A proline, set in a loop between a histidine and a glutamate, is the most distinctive residue of the site considered here. The target is a bacterial DUF985 domain-containing protein, and the sequence shown may be just one domain of it. The starting design is a 63-residue minibinder that meets the target with two helices. All structures and binding effects described here are computational predictions, not measurements.

Target sequence: MLPMENISKIIEALGLIRHPEEGGFFRETYRSGESLPKSSLPGRYPSARSLGTAIYYLLDAHSCSALHRLRTDEIFHFYAGDPVVMLLLHPGGASERVRLGSRFLEGEHPQFVVPRGVWFGACLDEGGAWALMGTTMAPGFEYEDYENADIDSLAQAYPAEEELIRRLSLRSESREQ

Starting binder: GLRERAAEYRRQPQSIHDQLEAIRASPDPKSPAARAEHARLLKLFAELQQQMHKVLQEIARQQ

Here is the predicted structure of the unmutated complex.
Amino acid sequence: MLPMENISKIIEALGLIRHPEEGGFFRETYRSGESLPKSSLPGRYPSARSLGTAIYYLLDAHSCSALHRLRTDEIFHFYAGDPVVMLLLHPGGASERVRLGSRFLEGEHPQFVVPRGVWFGACLDEGGAWALMGTTMAPGFEYEDYENADIDSLAQAYPAEEELIRRLSLRSESREQ
Amino acid sequence: GLRERAAEYRRQPQSIHDQLEAIRASPDPKSPAARAEHARLLKLFAELQQQMHKVLQEIARQQ
Repeated sequence: MLPMENISKIIEALGLIRHPEEGGFFRETYRSGESLPKSSLPGRYPSARSLGTAIYYLLDAHSCSALHRLRTDEIFHFYAGDPVVMLLLHPGGASERVRLGSRFLEGEHPQFVVPRGVWFGACLDEGGAWALMGTTMAPGFEYEDYENADIDSLAQAYPAEEELIRRLSLRSESREQ
Repeated sequence: GLRERAAEYRRQPQSIHDQLEAIRASPDPKSPAARAEHARLLKLFAELQQQMHKVLQEIARQQ
């Protein structure tokens, strides 16, 4: 069975759709019916938020999680597939790369928290075909919390990571027909 | 049926994705008008995704 045929079956089975901002495929599987009003949230939130949300998130060899940052911490959960390389660009100029995957005795992270305010993106490790992850957020995700990266600005601010920064953009994502 | 509705809810968000890509490729994607349309499309996407989720939950209950 070809890798692309497996990916198509995963997308169909889980009801995944293309992510409107980030790249890859996702579906929100949980949104709490309980919310906090703005007055009960930290001051950075502009409006009410659900108590929590969860998604499936799938990357293939032709897509990436384009660089962005969120107003809320995001917890990644690795479910299946090939390892994912995540780039984190911290305030103040520090950067790091982490690997998401199931081989936790070999340094892969099956669970990893991206702190709010950190620029991050992700792609499959070289040679990988696909990765299925989930993410959870508390309070829940709203698109008001999502900021796309200015790639040129980040490459200038984090010059040691310039090549990977430029790969983690929507313009570097390959199209497949 | 429910499976046909799920397929439709999957296609509708795909059309919105294409419209968002068009805004990003437009001559002035950060203009106030472009930003307003982008926000409108994201809100619509979120509403459609919630409808798709409800349909998929119902399909799972029937199995």

The proline is target P20. The site also takes in its loop neighbours, a strand running from F26 to R31, and Y143 on a helix. Each mutant is made from, and compared with, the best design so far, called the incumbent.

## Mutant 1: F45W

Binder F45, on the second helix, rests against target I17, P20 and F26. With F45W, predicted binding suffers. The model finds no reliable placement for the mutant, so there are no new contacts to inspect. The larger indole may be awkward to fit between loop and strand. F45 stays.

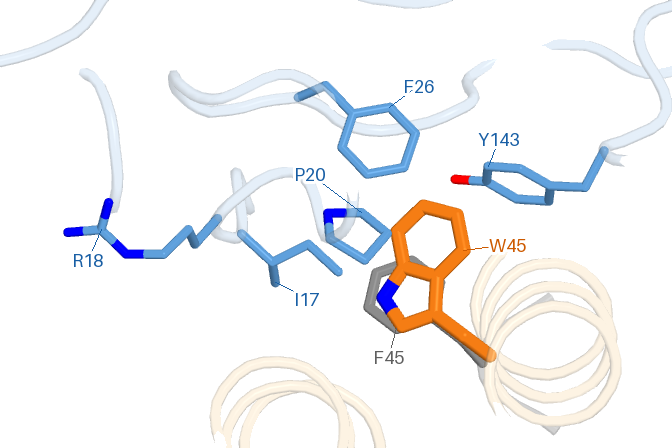
F45W is shown with target I17, R18, P20, F26 and Y143, with the old side chain gray, the new one orange and target residues blue, as in all close-ups. The close-ups each come from a single predicted structure, whose polar contacts are dashed; a bond that most other predictions lack is treated as absent in the text.

## Mutant 2: H17Y

Binder H17, on the first helix, lies against target R18. With H17Y, the modelled hold on the target tightens greatly. Tyrosine keeps that contact, adds a hydrogen bond to the R18 backbone and reaches target P20, while binder R10 gains packing against target E12. Aromatic rings pair well with proline, and the fuller contact with the loop probably helps in this setting. H17Y is carried forward.

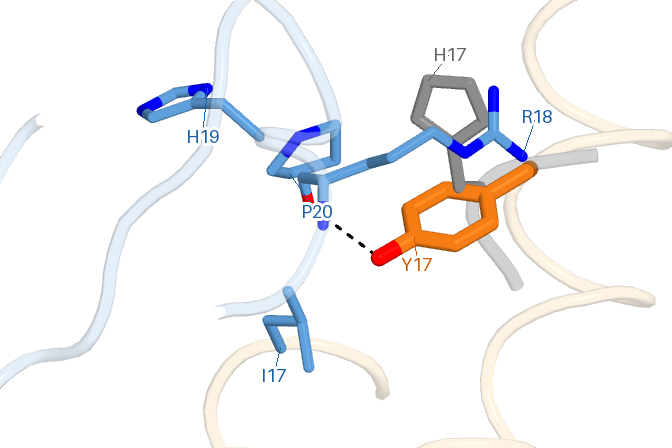
H17Y is shown with target I17, R18, H19 and P20.

## Mutant 3: M52Y

Binder M52, on the second helix, touches target I17 and R27. The predicted verdict on M52Y is improved binding. Tyrosine retains both neighbours, settles against target G15 and hydrogen-bonds to its backbone. Glycine leaves its main chain accessible, which likely suits a long ring with a polar tip. The gain comes even though binder R10 loses its contacts with target E12 and I17, including a salt bridge to the former. M52Y is kept.

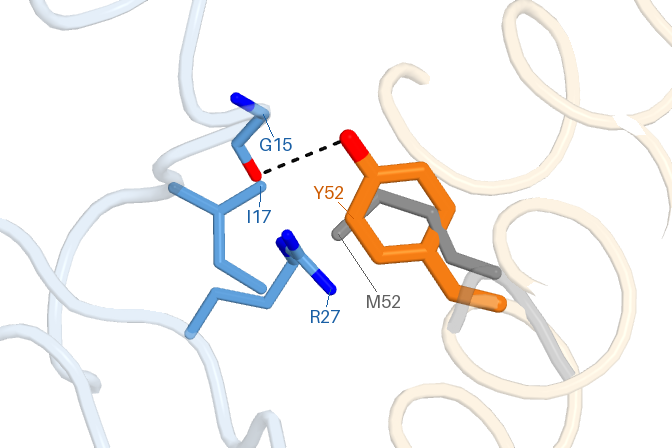
M52Y is shown with target G15, I17 and R27.

## Mutant 4: Y52H

Binder Y52 is hydrogen-bonded to the target G15 backbone and lies against G15, I17 and R27. Carrying Y52H, the binder is expected to attach less firmly. Histidine only grazes target G15. It is also aromatic and able to form hydrogen bonds, but appears too short to do the work of tyrosine here. Y52 remains.

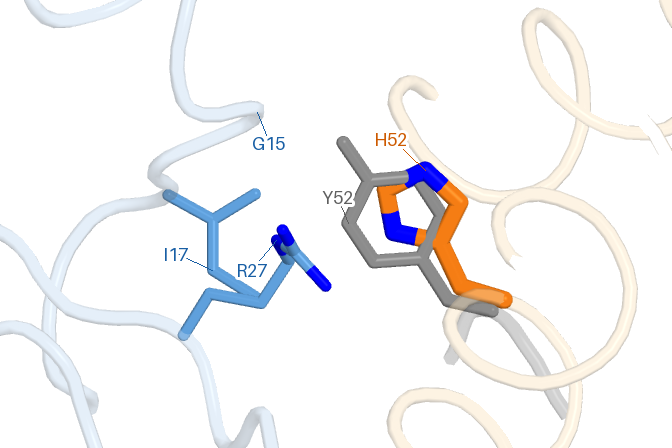
Y52H is shown with target G15, I17 and R27.

## Mutant 5: R24D

In the incumbent, binder R24 on the first helix hydrogen-bonds to the target P20 backbone, forms a salt bridge with target E21 and touches target L170. With R24D in place, the prediction is for weaker binding. Aspartate makes no lasting contact, and binder L20 also slips off target P20. A short acid presumably lacks both the reach and the charge to engage a backbone carbonyl and a glutamate. R24 is retained.

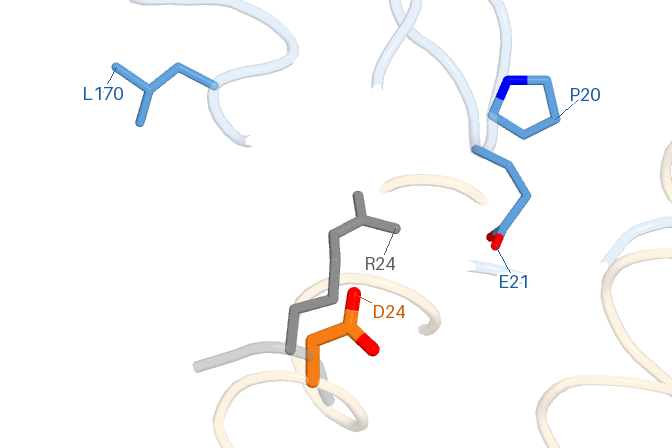
R24D is shown with target P20, E21 and L170.

## Mutant 6: E21D and Q49M

Binder E21, on the first helix, has no persistent target contact in the incumbent, while binder Q49, on the second, touches target F26. The mutant with E21D and Q49M is predicted to bind more strongly than the incumbent. Binder D21 likewise stays clear of the target, and M49 lies against target I17 instead of F26. A flexible nonpolar chain plausibly suits this hydrophobic patch, although the two mutations cannot be credited separately. Both are carried forward.

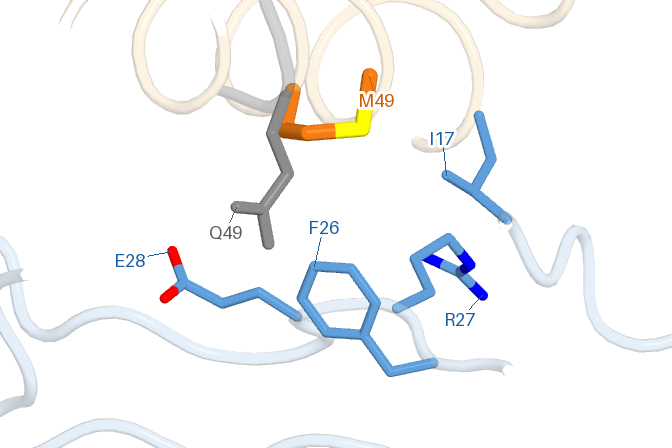
Q49M is shown with target I17, F26, R27 and E28.

## Mutant 7: Q50S, H53R and L56M

On the second helix, binder Q50 brushes target R31, H53 touches target T29 and hydrogen-bonds to the E28 backbone, and L56 rests on target R27. With Q50S, H53R and L56M together, computed binding improves.

Binder S50 has no regular contact, and M56 keeps target R27. Binder R53 stretches along target E28, T29, Y30 and R31, forming a salt bridge with E28 while coming near the like charge of R31. Binder Q57 gains a hydrogen bond to the target T29 backbone. Broader coverage of the strand may explain the gain, but no mutation is isolated. All three are kept.

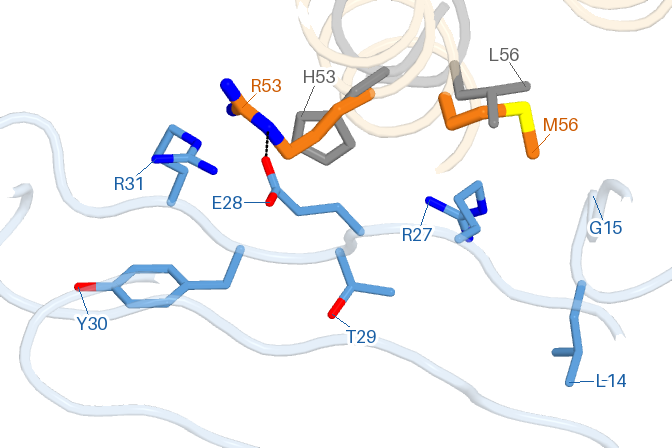
H53R and L56M are shown with target L14, G15 and R27 through R31.

## Mutant 8: L42W

Binder L42, on the second helix, sits against target P20, E21 and Y143. With L42W, the predicted hold on the target loosens greatly. Tryptophan keeps those neighbours, adds target H19 and F141, and hydrogen-bonds to target E21. However, binder F45 and A46 both lose target Y143, and binder Q57 loses its bond to the strand. The bulky ring seems to win local contacts at the expense of the seating of the whole helix. L42 stays.

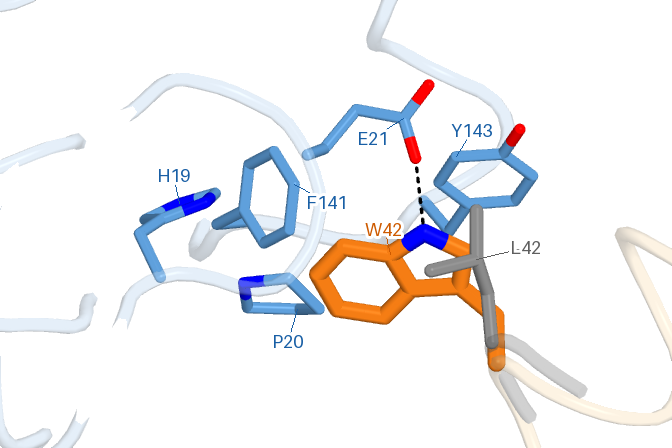
L42W is shown with target H19, P20, E21, F141 and Y143.

## Mutant 9: K30R

Binder K30, in the loop between the helices, forms a salt bridge with target D150. The computed verdict on K30R is essentially unchanged binding. Arginine makes the same salt bridge, which suggests that either long, positive side chain serves. The incumbent keeps K30.

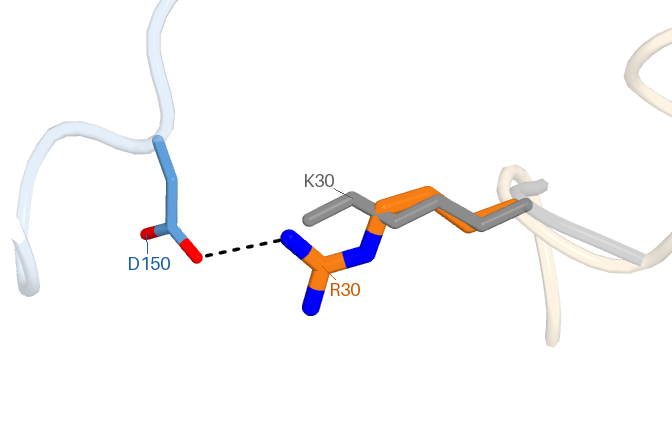
K30R is shown with target D150.

## Mutant 10: F45H

Binder F45 now contacts target I17, P20, F26 and Y143. Carrying F45H, the binder is predicted to attach with about equal firmness. Histidine holds on to target P20 and F26 but gives up I17 and Y143, and binder R24 comes near the like charge of target R18. A compact, flat ring against P20 and F26 may be enough at this position. With no clear gain, F45 remains.

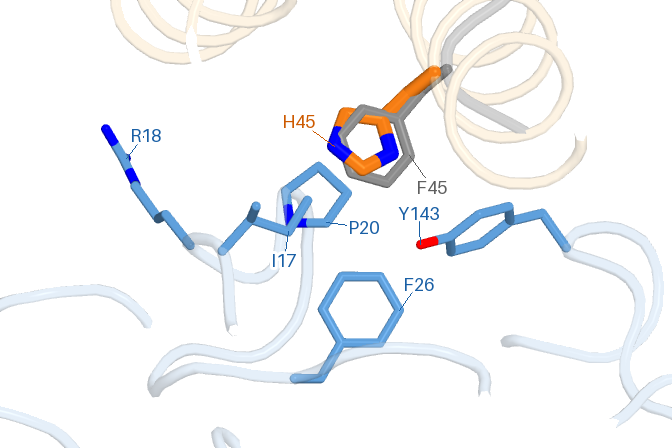
F45H is shown with target I17, R18, P20, F26 and Y143.

## Mutant 11: F45D

The ring of binder F45 occupies the patch formed by target I17, P20, F26 and Y143. With F45D in place, the binder is expected to bind far worse. No dependable arrangement of the complex emerges. Aspartate removes the ring and would put a charge against largely nonpolar side chains, probably at a steep cost in lost hydration. The mutation is discarded.

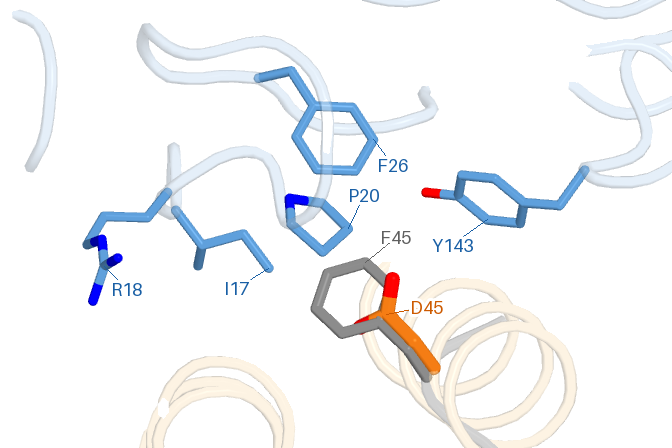
F45D, laid onto the earlier design's pose, is shown with target I17, R18, P20, F26 and Y143.

## Mutant 12: F45W and A46E

Binder F45 touches target I17, P20, F26 and Y143, and its neighbour A46 also touches Y143. The mutant with F45W and A46E is predicted to bind much less strongly than the incumbent.

Binder W45 loses target I17 but keeps the rest, and E46 still meets Y143. Further away, binder R53 leaves target T29 and Y30, Q57 loses its backbone hydrogen bond, and R24 approaches the like charge of target R18. The added bulk may shift the helix off the strand. F45W alone was unfavourable in the starting design, but the share due to A46E is unknown. Neither is kept.

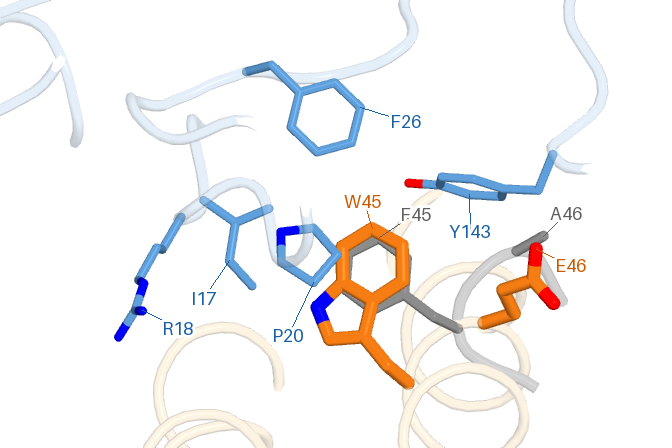
F45W and A46E are shown with target I17, R18, P20, F26 and Y143.

## Mutant 13: P13M and Y17K

On the first helix, binder P13 has no persistent contact in the incumbent, while Y17 lies against target R18 and P20 and hydrogen-bonds to the R18 backbone. With P13M and Y17K, modelled binding improves.

Binder M13 reaches target I17, whereas K17 retains only the packing against R18. Binder M49 spreads onto target F26, R27 and E28, and F45 loses Y143. The new packing, perhaps helped by removing a proline from a helix, may outweigh what tyrosine supplied. Lysine itself is not shown to be beneficial. Both mutations are carried forward.

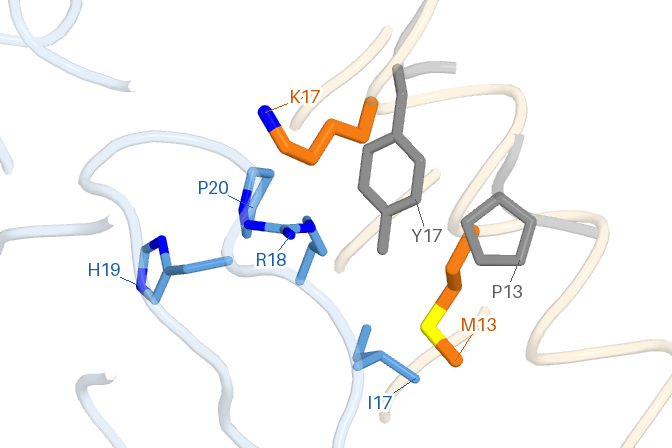
Y17K and P13M are shown with target I17, R18, H19 and P20.

## Mutant 14: L42Y

Binder L42 still lies among target P20, E21 and Y143. With L42Y, the computed hold on the target loosens. Tyrosine keeps these and adds target F141. Binder H38 gives up its packing on target E21 and instead packs against and hydrogen-bonds to Y143, while binder A46 loses Y143 and binder L20 loses target P20. As with tryptophan, a large ring here appears to displace its neighbours. L42 is retained.

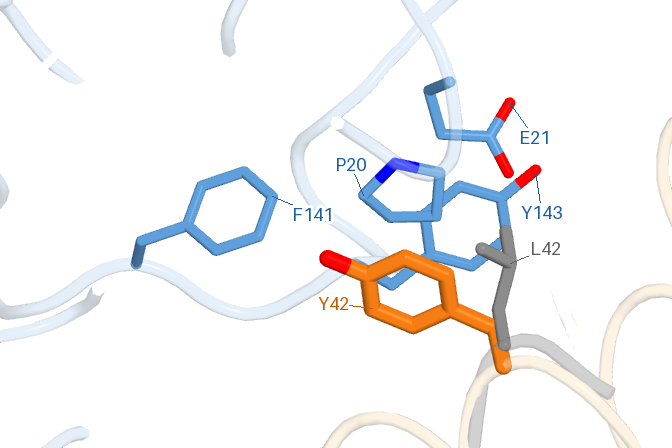
L42Y is shown with target P20, E21, F141 and Y143.

## Mutant 15: M49R and R53Q

Binder M49 contacts target I17, F26, R27 and E28. Binder R53 runs along target E28 to Y30, salt-bridged to E28 and close to R31. The predicted verdict on M49R with R53Q is greatly reduced binding.

Binder R49 takes over the salt bridge, and the proximity to target R31, but loses I17 and R27. Binder Q53 touches target E28 and T29 and hydrogen-bonds to the T29 backbone, and F45 regains Y143. Moving the charge onto the hydrophobic patch may be the cost, though either mutation could contribute. Both are dropped.

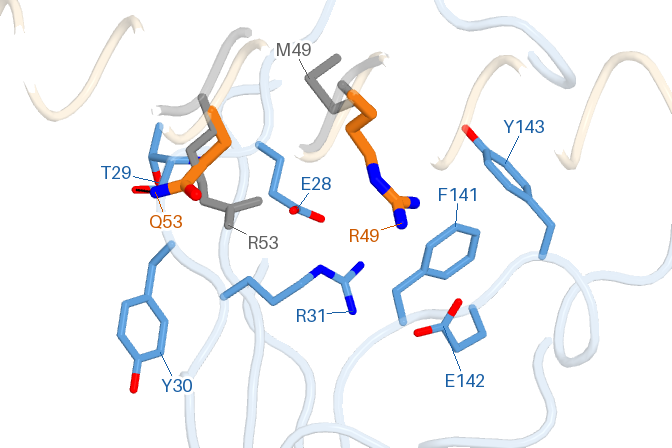
M49R and R53Q are shown with target E28 through R31 and F141 through Y143.

## Mutant 16: K17Q, D21H and R53E

Binder K17 touches target R18, binder D21 has no lasting contact, and binder R53 covers target E28 to Y30, pairing with E28. Carrying K17Q, D21H and R53E, the binder is expected to attach less firmly.

Binder Q17 hydrogen-bonds to the target R18 backbone and reaches P20, although binder L20 loses that proline. Binder H21 stays out of contact. Binder E53 forms a salt bridge with target R27 and touches T29, but leaves E28 and Y30. Reduced strand coverage is a possible cause that cannot be separated from the other changes. None is kept.

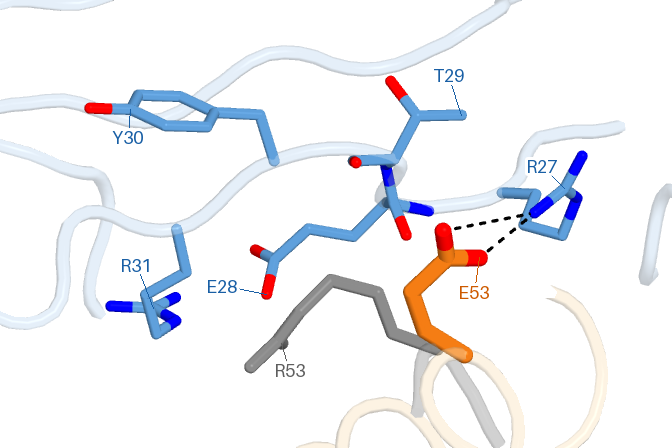
R53E is shown with target R27 through R31.

## Mutant 17: D21E, F45E and M56A

Binder D21 makes no regular contact, F45 rests on target I17, P20 and F26, and M56 touches target R27. With D21E, F45E and M56A in place, the prediction is for far weaker binding. The model cannot place this mutant with confidence. By analogy with F45D, an acid on the nonpolar patch is the likeliest cause, though the other mutations may add to it. The incumbent stands.

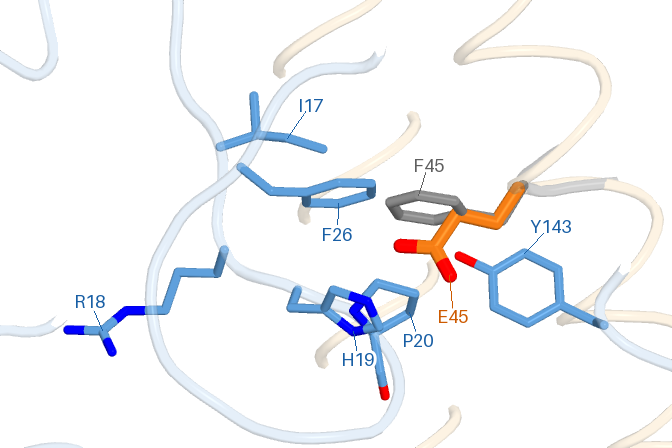
F45E, laid onto the earlier design's pose, is shown with target I17, R18, H19, P20, F26 and Y143.

## The final design

The best design overall is mutant 13, which differs from the start by P13M, H17K, E21D, Q49M, Q50S, M52Y, H53R and L56M. It is predicted to bind far better than the starting design, and its interface is modelled with confidence.

Final binder: GLRERAAEYRRQMQSIKDQLDAIRASPDPKSPAARAEHARLLKLFAELMSQYRKVMQEIARQQ

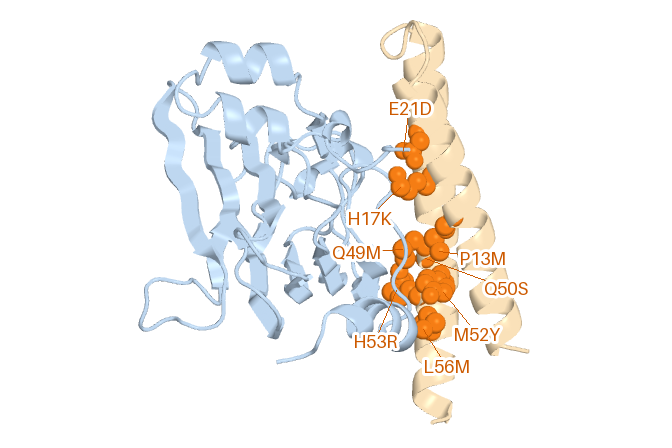
The whole final complex is shown with the target pale blue, the binder pale orange and side chains that differ from the start as orange spheres.

## What the target wants

The predictions favour close, mostly nonpolar cover over target I17, P20 and F26. Binder position 45 does best with a compact ring, phenylalanine or histidine, and position 42 with leucine rather than a large aromatic. Methionines at binder positions 13 and 49 add to this cover, though each arrived with another mutation.

Around that centre, the predictions favour side chains long enough to reach polar partners. These are tyrosine at binder position 52 for the target G15 backbone, arginine at 24 for the target P20 backbone and E21, and, less certainly, arginine at 53 along target E28 to Y30. Lysine or arginine at binder position 30 pairs with target D150. At binder position 17, beside target R18, tyrosine is strongly favoured over histidine, yet lysine serves when accompanied by M13.

The predictions disfavour acids at binder positions 24 and 45, tryptophan at 42 or 45, tyrosine at 42 and histidine at 52. Extra contacts made by one side chain are a poor guide when its neighbours lose theirs.